Interviewer: The target is a HigA family addiction module antidote protein from an unclassified Stenotrophomonas.

Target sequence: MNSRVHPKSTRRAPVTPPRSKQLLPPHPGDILSEDFMRPLKLSGRALACAIGVSPTRIATIASGKAAITADTAIRLGRYFDTSPWFWMNLQVRFDLESAQVQASETAGRILRYDSRGLPTW

Starting minibinder: MKILIEYFDQLSERLAEKLENGIIDDDARSIMNFLIDFLDIMPPKERRVARKLKKEFEKLEKEEENQ

Predicted complex (target, then binder):
């Protein structure tokens, strides 16, 4: 696999959107549990204690059942020395990409705001 | 960091494709912000790729502004 960044002026290819790429981003809880807690041998109970949240809060996030809130993102960022944006961006991306896969039909039925009806005054 | 690095690489490839085609849409901006936020904790290869994409992104942004 080539890791080169593309040369910028040589491409004008017709569009064929990539469709076989992974459609679902990882849940932030998977990243928390597999990339942070497991390598550090950090139990959910120990993490909860360290950041001042309930053990249930950590367990539901780590299992993918609950979202990371801004408050939890701040606490996790302090503890793991990341920015809180690290956790919020993971959560936002998961939420949007998951919802777009599921809601694309429903969103397609929503008409755009129609300015034809706007008063000219 | 296995899951995060794999995801970073996937997003980098998606952004690279968009920039190759001159596309800066909301998804490209979202990806670029993600790459910048996670840059410092990535291995050297991923950091080099993301910094190169950032330069290309900024170049295309400037071209769009001058419209």
């Amino acid at each position: 696999m080539n890791s080169r960044v593309h040369p910028k002026s040589t491409r004008r290819a017709p569009v064929t959107p990539p469709r076989s790429k992974q459609l679902l981003p990882p849940h932030p809880g998977d990243i928390l549990s597999e990339d942070f807690m497991r390598p550090l041998k950090l139990s959910g109970r120990a993490l909860a204690c360290a950041i001042g949240v309930s053990p249930t809060r950590i367990a539901t996030i780590a299992s993918g059942k609950a979202a990371i809130t801004a408050d939890t993102a701040i606490r996790l960022g302090r503890y793991f020395d990341t920015s809180p944006w690290f956790w919020m961006n993971l959560q936002v991306r998961f939420d949007l990409e998951s919802a777009q896969v599921q809601a694309s039909e429903t969103a397609g039925r929503i008409l755009r705001y129609d300015s034809r009806g706007l008063p000219t005054w | 960091m296995k899951i995060l690095i794999e995801y970073f690489d996937q997003l980098s490839e998606r952004l690279a494709e968009k920039l190759e085609n001159g596309i800066i849409d909301d998804d490209a901006r979202s990806i670029m912000n993600f790459l910048i936020d996670f840059l410092d904790i990535m291995p050297p290869k991923e950091r080099r790729v993301a910094r190169k994409l950032k330069k290309e992104f900024e170049k295309l942004e400037k071209e769009e502004e001058n419209q």

Designer: All structures here are computed, and each outcome reflects a predicted interface score rather than a measurement.

Interviewer: What do the binder substitutions E17M, S30K and I31E do?

Designer: S30 hydrogen-bonds to target R93, I31 grazes it, and E17 has no lasting contact. The score is about level, so the parent sequence, our running best, stays. The binder shifts, K30 makes a backbone hydrogen bond with R93, and neither M17 nor E31 engages the target.

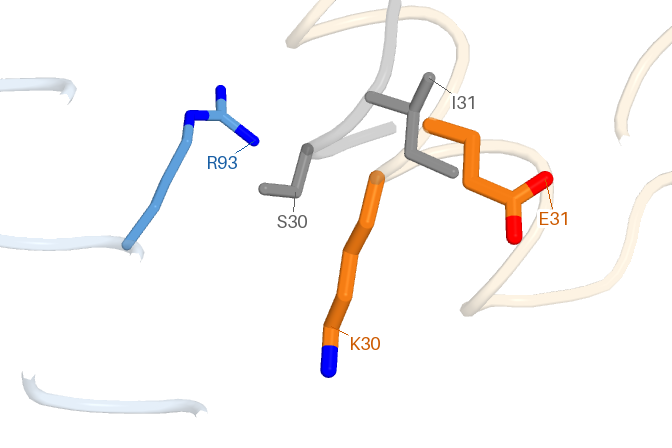
S30K and I31E near target R93, with old side chains gray, new ones orange and target residues blue. Each close-up shows one of several predicted models, with close polar atoms joined by dashes; a bond that most other predictions lack is treated as absent in the text.

Interviewer: What about E17W and E20P?

Designer: Neither glutamate steadily touches the target. The variant ties with the parent sequence and is set aside. In a shifted pose, W17 rests against target P17 and P18, with no net benefit.

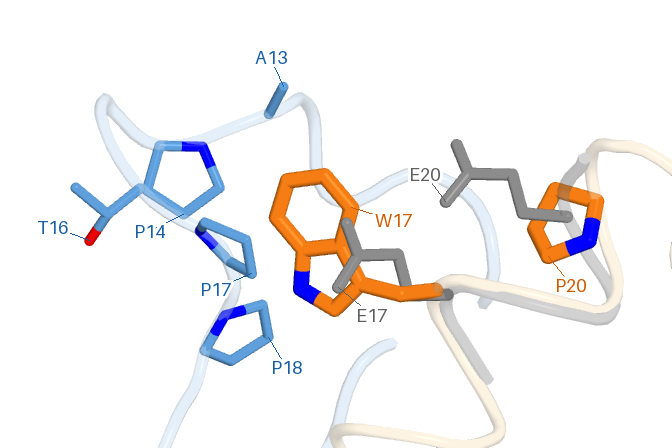
E17W and E20P near target T16, P17 and P18, with the old binder overlaid on the new pose.

Interviewer: And Y7F, R14M and E20Y?

Designer: Y7 lies against target P25, P26 and R93, hydrogen-bonding to the last. R14 pairs with target E97 near the like-charged R93, and E20 is free. The score hardly moves, so nothing is kept. The binder repositions, with F7 along target L23 to P26 and M14 against Q22 and L23. New packing may merely offset the lost polar bonds.

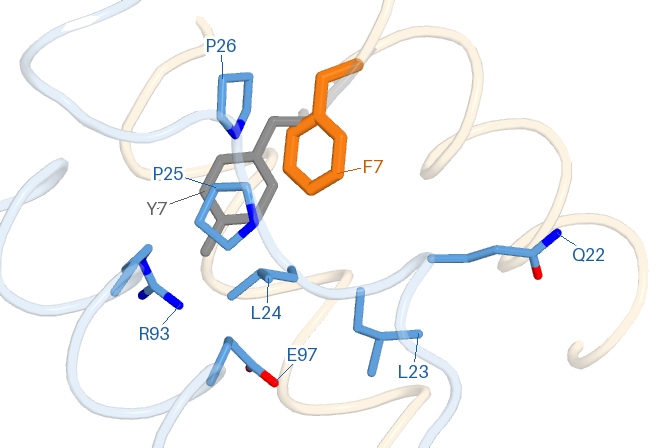
Y7F with target Q22 to P26, R93 and E97.

Interviewer: How do Y7M, I41T and L53Y fare?

Designer: Y7 has those same partners, I41 touches target F86, and L53 has none. This is another draw, leaving the parent sequence in place. Although the pose moves, M7 reaches target P26, L90 and R93, and T41 still meets F86, perhaps preserving enough packing.

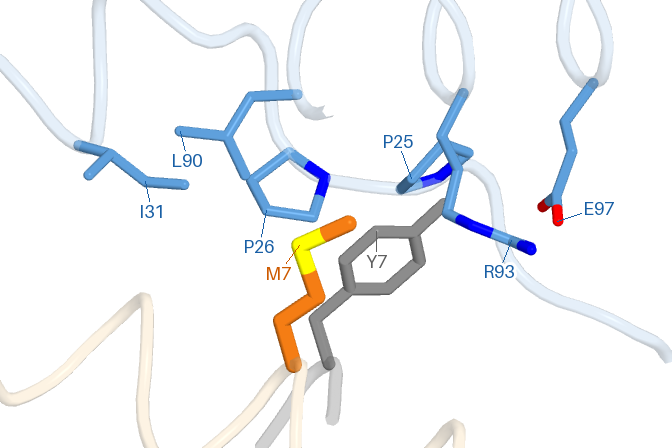
Y7M with target P25, P26, L90 and R93.

Interviewer: What comes of L19V, S30G and D37E?

Designer: L19 makes no steady contact, while S30 and D37 hydrogen-bond to target R93 and N89 respectively. The result is comparable by the score and is not adopted. The longer E37 bonds to target S83 and lies against W85 and F86, but G30 loses its bond, so a gain and a loss may cancel.

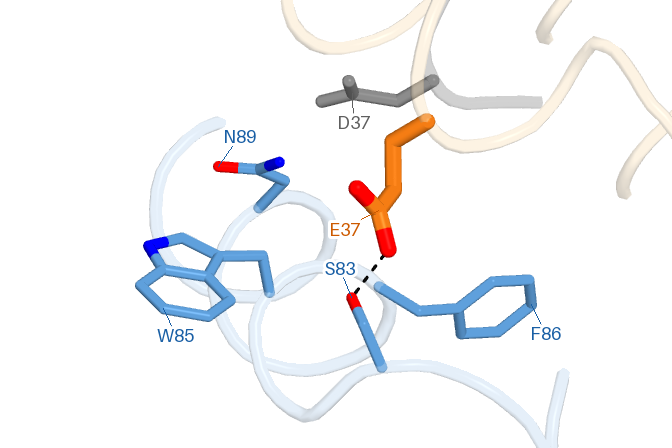
D37E with target S83, W85, F86 and N89.

Interviewer: And I3R with D27W?

Designer: I3 nestles among target P26, D30, I31, E34 and D35, with a backbone bond to D35. D27 forms a salt bridge with target R93. The pair is inferior by the score, and the binder cannot be placed reliably. Losing the snug hydrophobic fit, the charge pair or both could explain it.

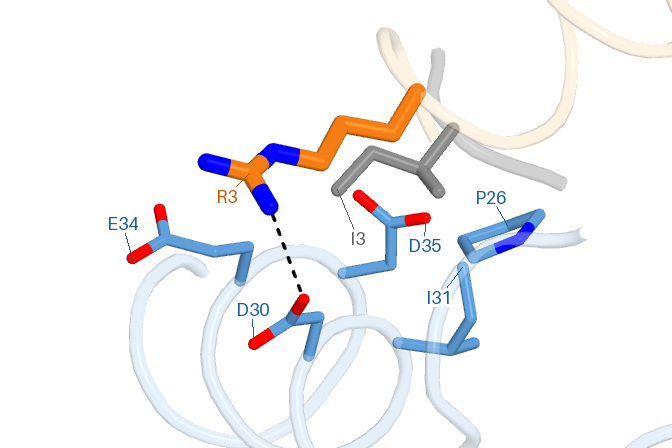
I3R with target P26, D30, I31, E34 and D35.

Interviewer: What happens with F34M and D37E?

Designer: On the binder's second helix, F34 touches target L90 and D37 bonds to N89. This variant is far superior by the score and becomes the parent sequence. M34 spans target N89, L90 and R93, while E37 again reaches S83, W85 and F86. Flexible methionine may fit better than a rigid ring, and glutamate adds reach, but the round does not separate them.

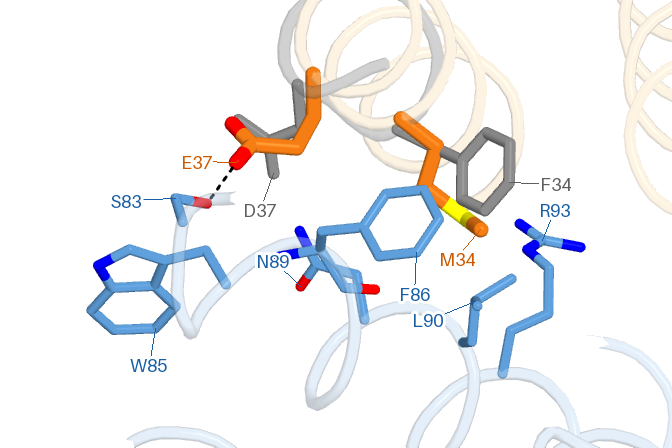
F34M and D37E with target S83, W85, F86, N89, L90 and R93.

Interviewer: How about K2L and F38Y?

Designer: K2 has a backbone bond to target D35, and F38 sits against F86 and L90. By the score, the change is inferior. The pose moves, L2 only brushes D35, and binder E37 leaves target W85. Y38 keeps the old partners, though its hydroxyl may suit that oily patch poorly.

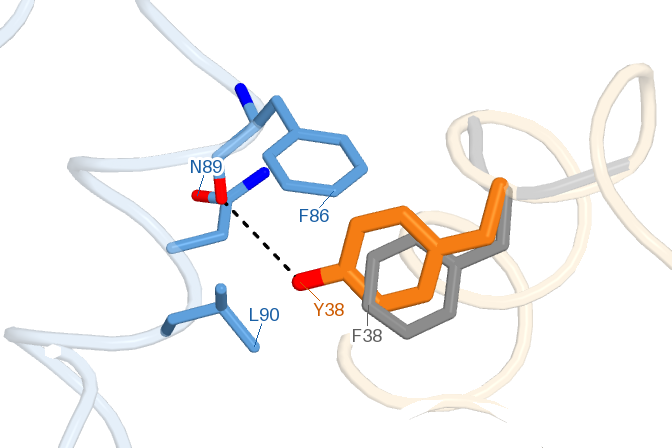
F38Y with target F86, N89 and L90, the old binder overlaid on the new pose.

Interviewer: And E17K, M34F and E37D?

Designer: E17 is free, while M34 and E37 cover the target patch from S83 to R93. The result is far inferior by the score. In a shifted pose, F34 touches only L90 and D37 returns to N89, supporting the value of the broader contacts from M34 and E37.

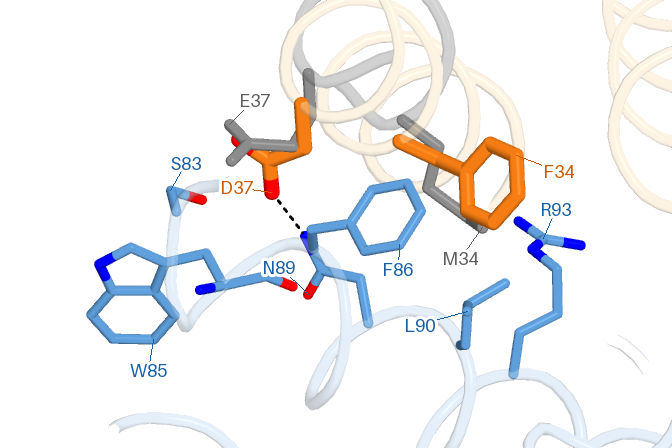
M34F and E37D with target S83, W85, F86, N89, L90 and R93.

Interviewer: What do F38M, I41L and E64L do?

Designer: F38 contacts target F86 and L90, I41 contacts F86, and E64 has no regular partner. The trio is superior by the score and is carried forward. M38 and L41 both meet F86, L64 stays free, and binder M1 gains packing against target D35. The new side chains may settle around F86 more comfortably, though none can be credited alone.

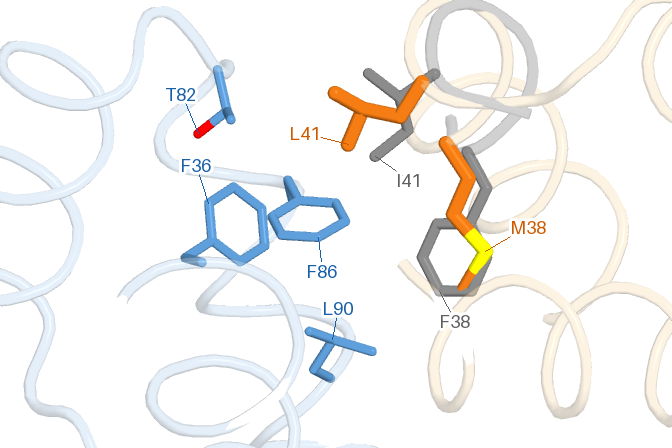
F38M and I41L with target F36, T82, F86 and L90.

Interviewer: What about M1L, R14Q and M34D?

Designer: M1 rests on target D35 and F36, R14 pairs with E97, and M34 covers N89, L90 and R93. This round is far inferior by the score. L1 makes only a backbone bond to D35, and Q14 loses the charge pair. D34 forms a salt bridge with R93, apparently too little to repay those losses and its own lost packing.

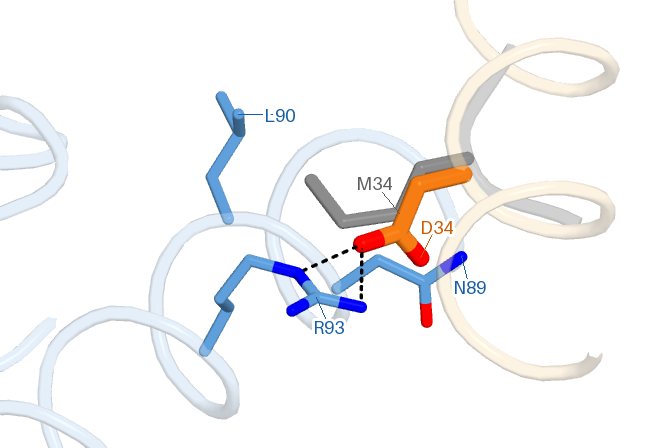
M34D with target N89, L90 and R93.

Interviewer: And L11Q, R14N and M34H?

Designer: L11 leans on target R93, while R14 and M34 have the contacts just described. The score rates the variant far inferior. H34 keeps methionine's partners, but Q11 only skims target R93 and E97, and N14 disengages. Lost packing and the missing salt bridge are plausible causes, although histidine may contribute.

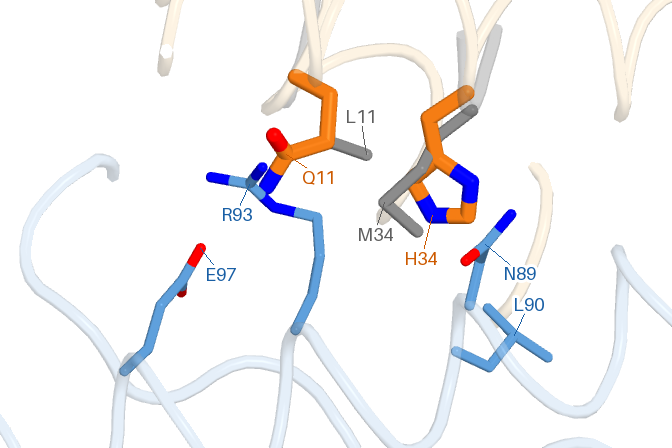
M34H and L11Q with target N89, L90, R93 and E97.

Interviewer: How do M1R, K2H and Y7K turn out?

Designer: M1 touches target D35 and F36, K2 bonds to D35, and Y7 now lies against P25, P26 and L90. They are far inferior by the score, and no dependable pose emerges. Positive charges at binder positions 1 and 7 probably suit these largely nonpolar partners poorly.

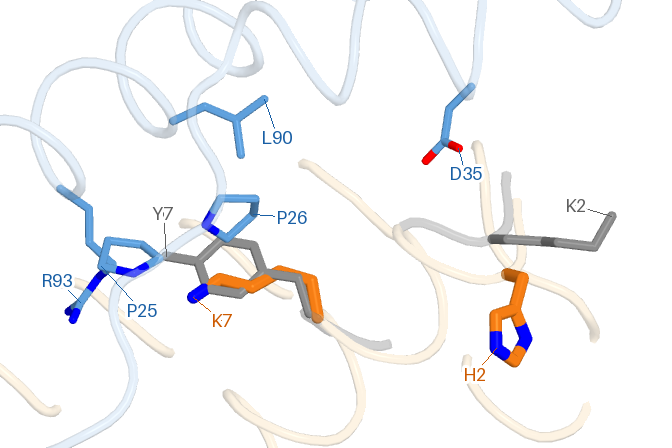
Y7K and K2H overlaid on the earlier pose, with target P25, P26, D35, L90 and R93.

Interviewer: What about Y7H with D27E?

Designer: Y7 covers target P25, P26 and L90, and D27 pairs with R93 near E97. By the score, this too is far inferior. H7 retains the prolines, but E27 loses the salt bridge while staying near E97, which may leave repulsion without the compensating attraction.

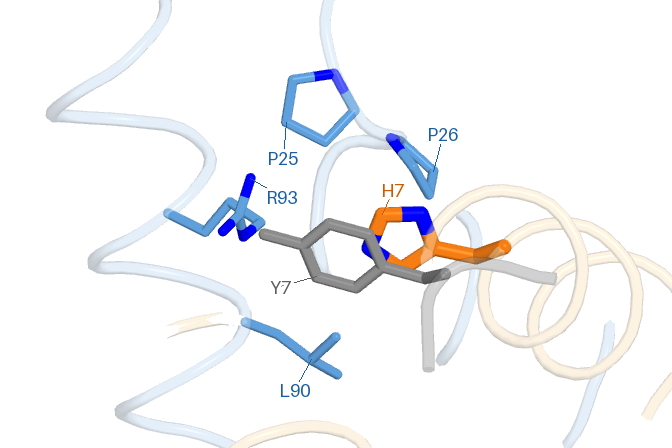
Y7H with target P25, P26, L90 and R93.

Interviewer: And I24L with L39Y?

Designer: Neither original residue holds a target contact. The variant is inferior by the score. The replacements make no direct contact either, but the binder shifts: M1, E37 and M38 lose target F36, W85 and F86 respectively, while contacts appear with target L23 and T82. The effect seems indirect, perhaps through the binder's own packing.

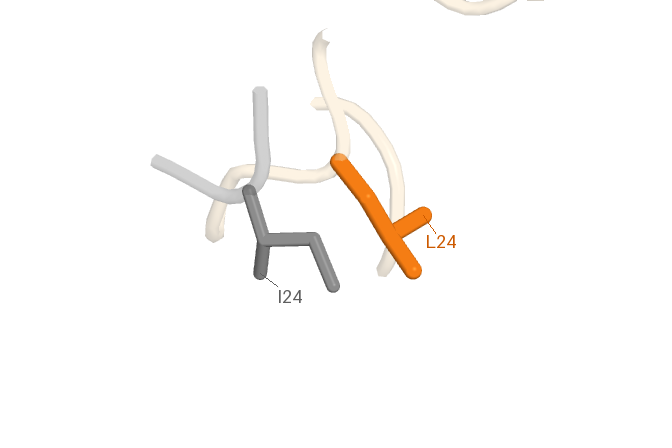
I24L, with no target residue near enough to draw.

Interviewer: What follows from L4P, S30M and E37N?

Designer: L4 touches target I31 and F86 and has a backbone bond to D35. S30 bonds to target R93, and E37 engages S83 and W85. The combination proves far inferior by the score. All those hydrogen bonds vanish, as does binder K2's bond to D35, although M30 meets target N89, V92 and R93, and N37 meets F86. Proline lacks a backbone NH, so it plausibly disrupts the grip on D35.

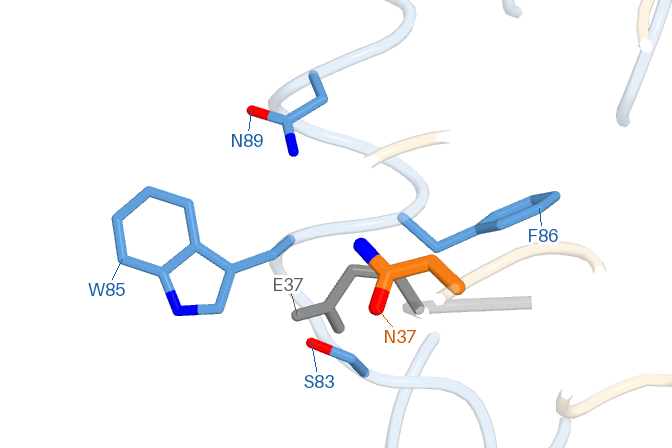
E37N with target S83, W85, F86 and N89.

Interviewer: How about Y7H with N21Y?

Designer: Y7 sits on target P25, P26 and L90, and N21 is free. The score is essentially unchanged, so the parent sequence stays. H7 keeps both prolines and Y21 reaches target P17. Histidine appears tolerated, which points to D27E as the likelier cause of that earlier drop.

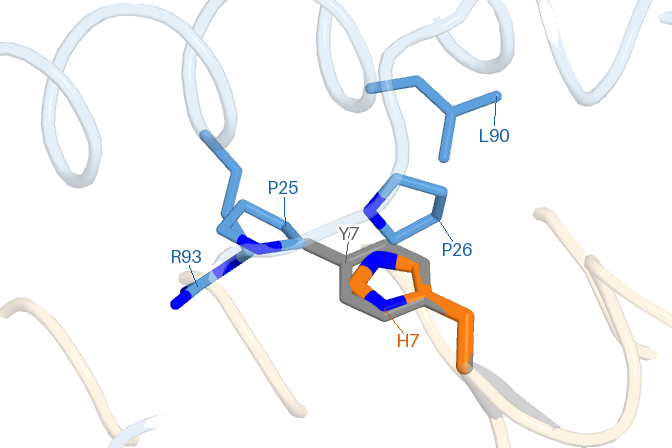
Y7H with target P25, P26, L90 and R93, the old binder overlaid on the new pose.

Interviewer: And Y7H, E17D and M34N?

Designer: Y7 has those same contacts, E17 has none, and M34 lies across target N89, L90 and R93. The variant is superior by the score and becomes the parent sequence. H7 holds the prolines, D17 stays free, and N34 touches N89 while hydrogen-bonding to R93. Binder M1 gains a backbone bond to target D35. A neutral amide may suit R93 well, though its effect is not isolated.

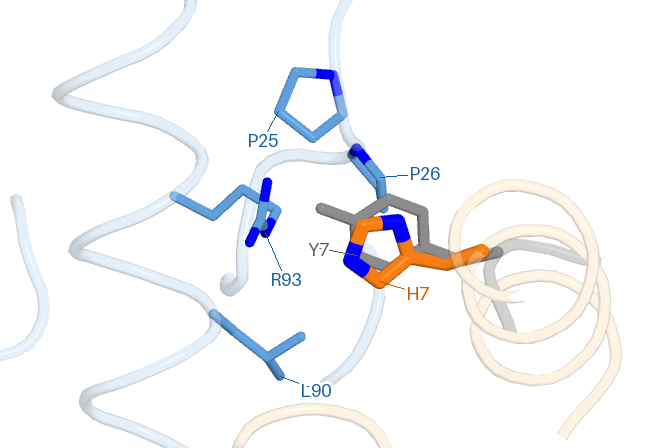
Y7H with target P25, P26, L90 and R93.

Interviewer: Which design is best overall?

Designer: That one, which is far superior to the start by the score. It carries Y7H, E17D, F34N, D37E, F38M, I41L and E64L.

Final sequence: MKILIEHFDQLSERLADKLENGIIDDDARSIMNNLIEMLDLMPPKERRVARKLKKEFEKLEKELENQ

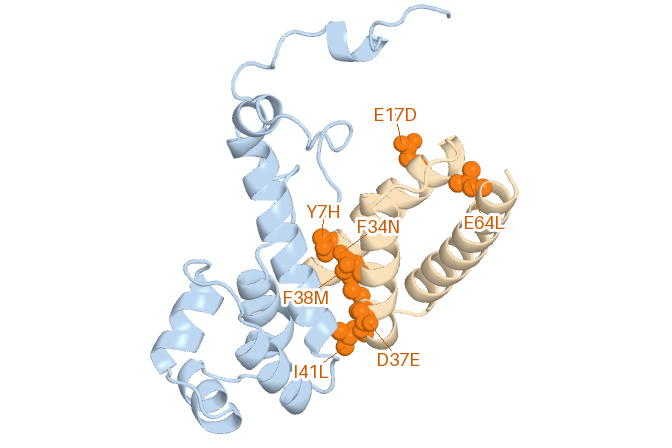
The final complex, with the target pale blue, the binder pale orange and changed side chains as orange spheres.

Interviewer: What does this target want from a binder?

Designer: The predictions favor backbone hydrogen bonds from binder positions 1 to 4 to target D35, with hydrophobic M1, I3 and L4 covering target F36, P26, I31 and F86. Position 7 suits an uncharged side chain, such as histidine or tyrosine, against target P25 and P26. Around target R93, they favor binder L11 for packing, D27 for a salt bridge and S30 for a hydrogen bond, with binder R14 pairing with target E97.

Along the second helix, they favor asparagine or methionine at 34, glutamate at 37 to reach target S83 and W85, and methionine and leucine at 38 and 41 against F86.

They disfavor variants with proline at 4, positive charge at 1, 3 or 7, a larger residue at 27, aspartate or a ring at 34, or tyrosine at 38 or 39. Because the substitutions come in groups, each single-position preference remains an inference.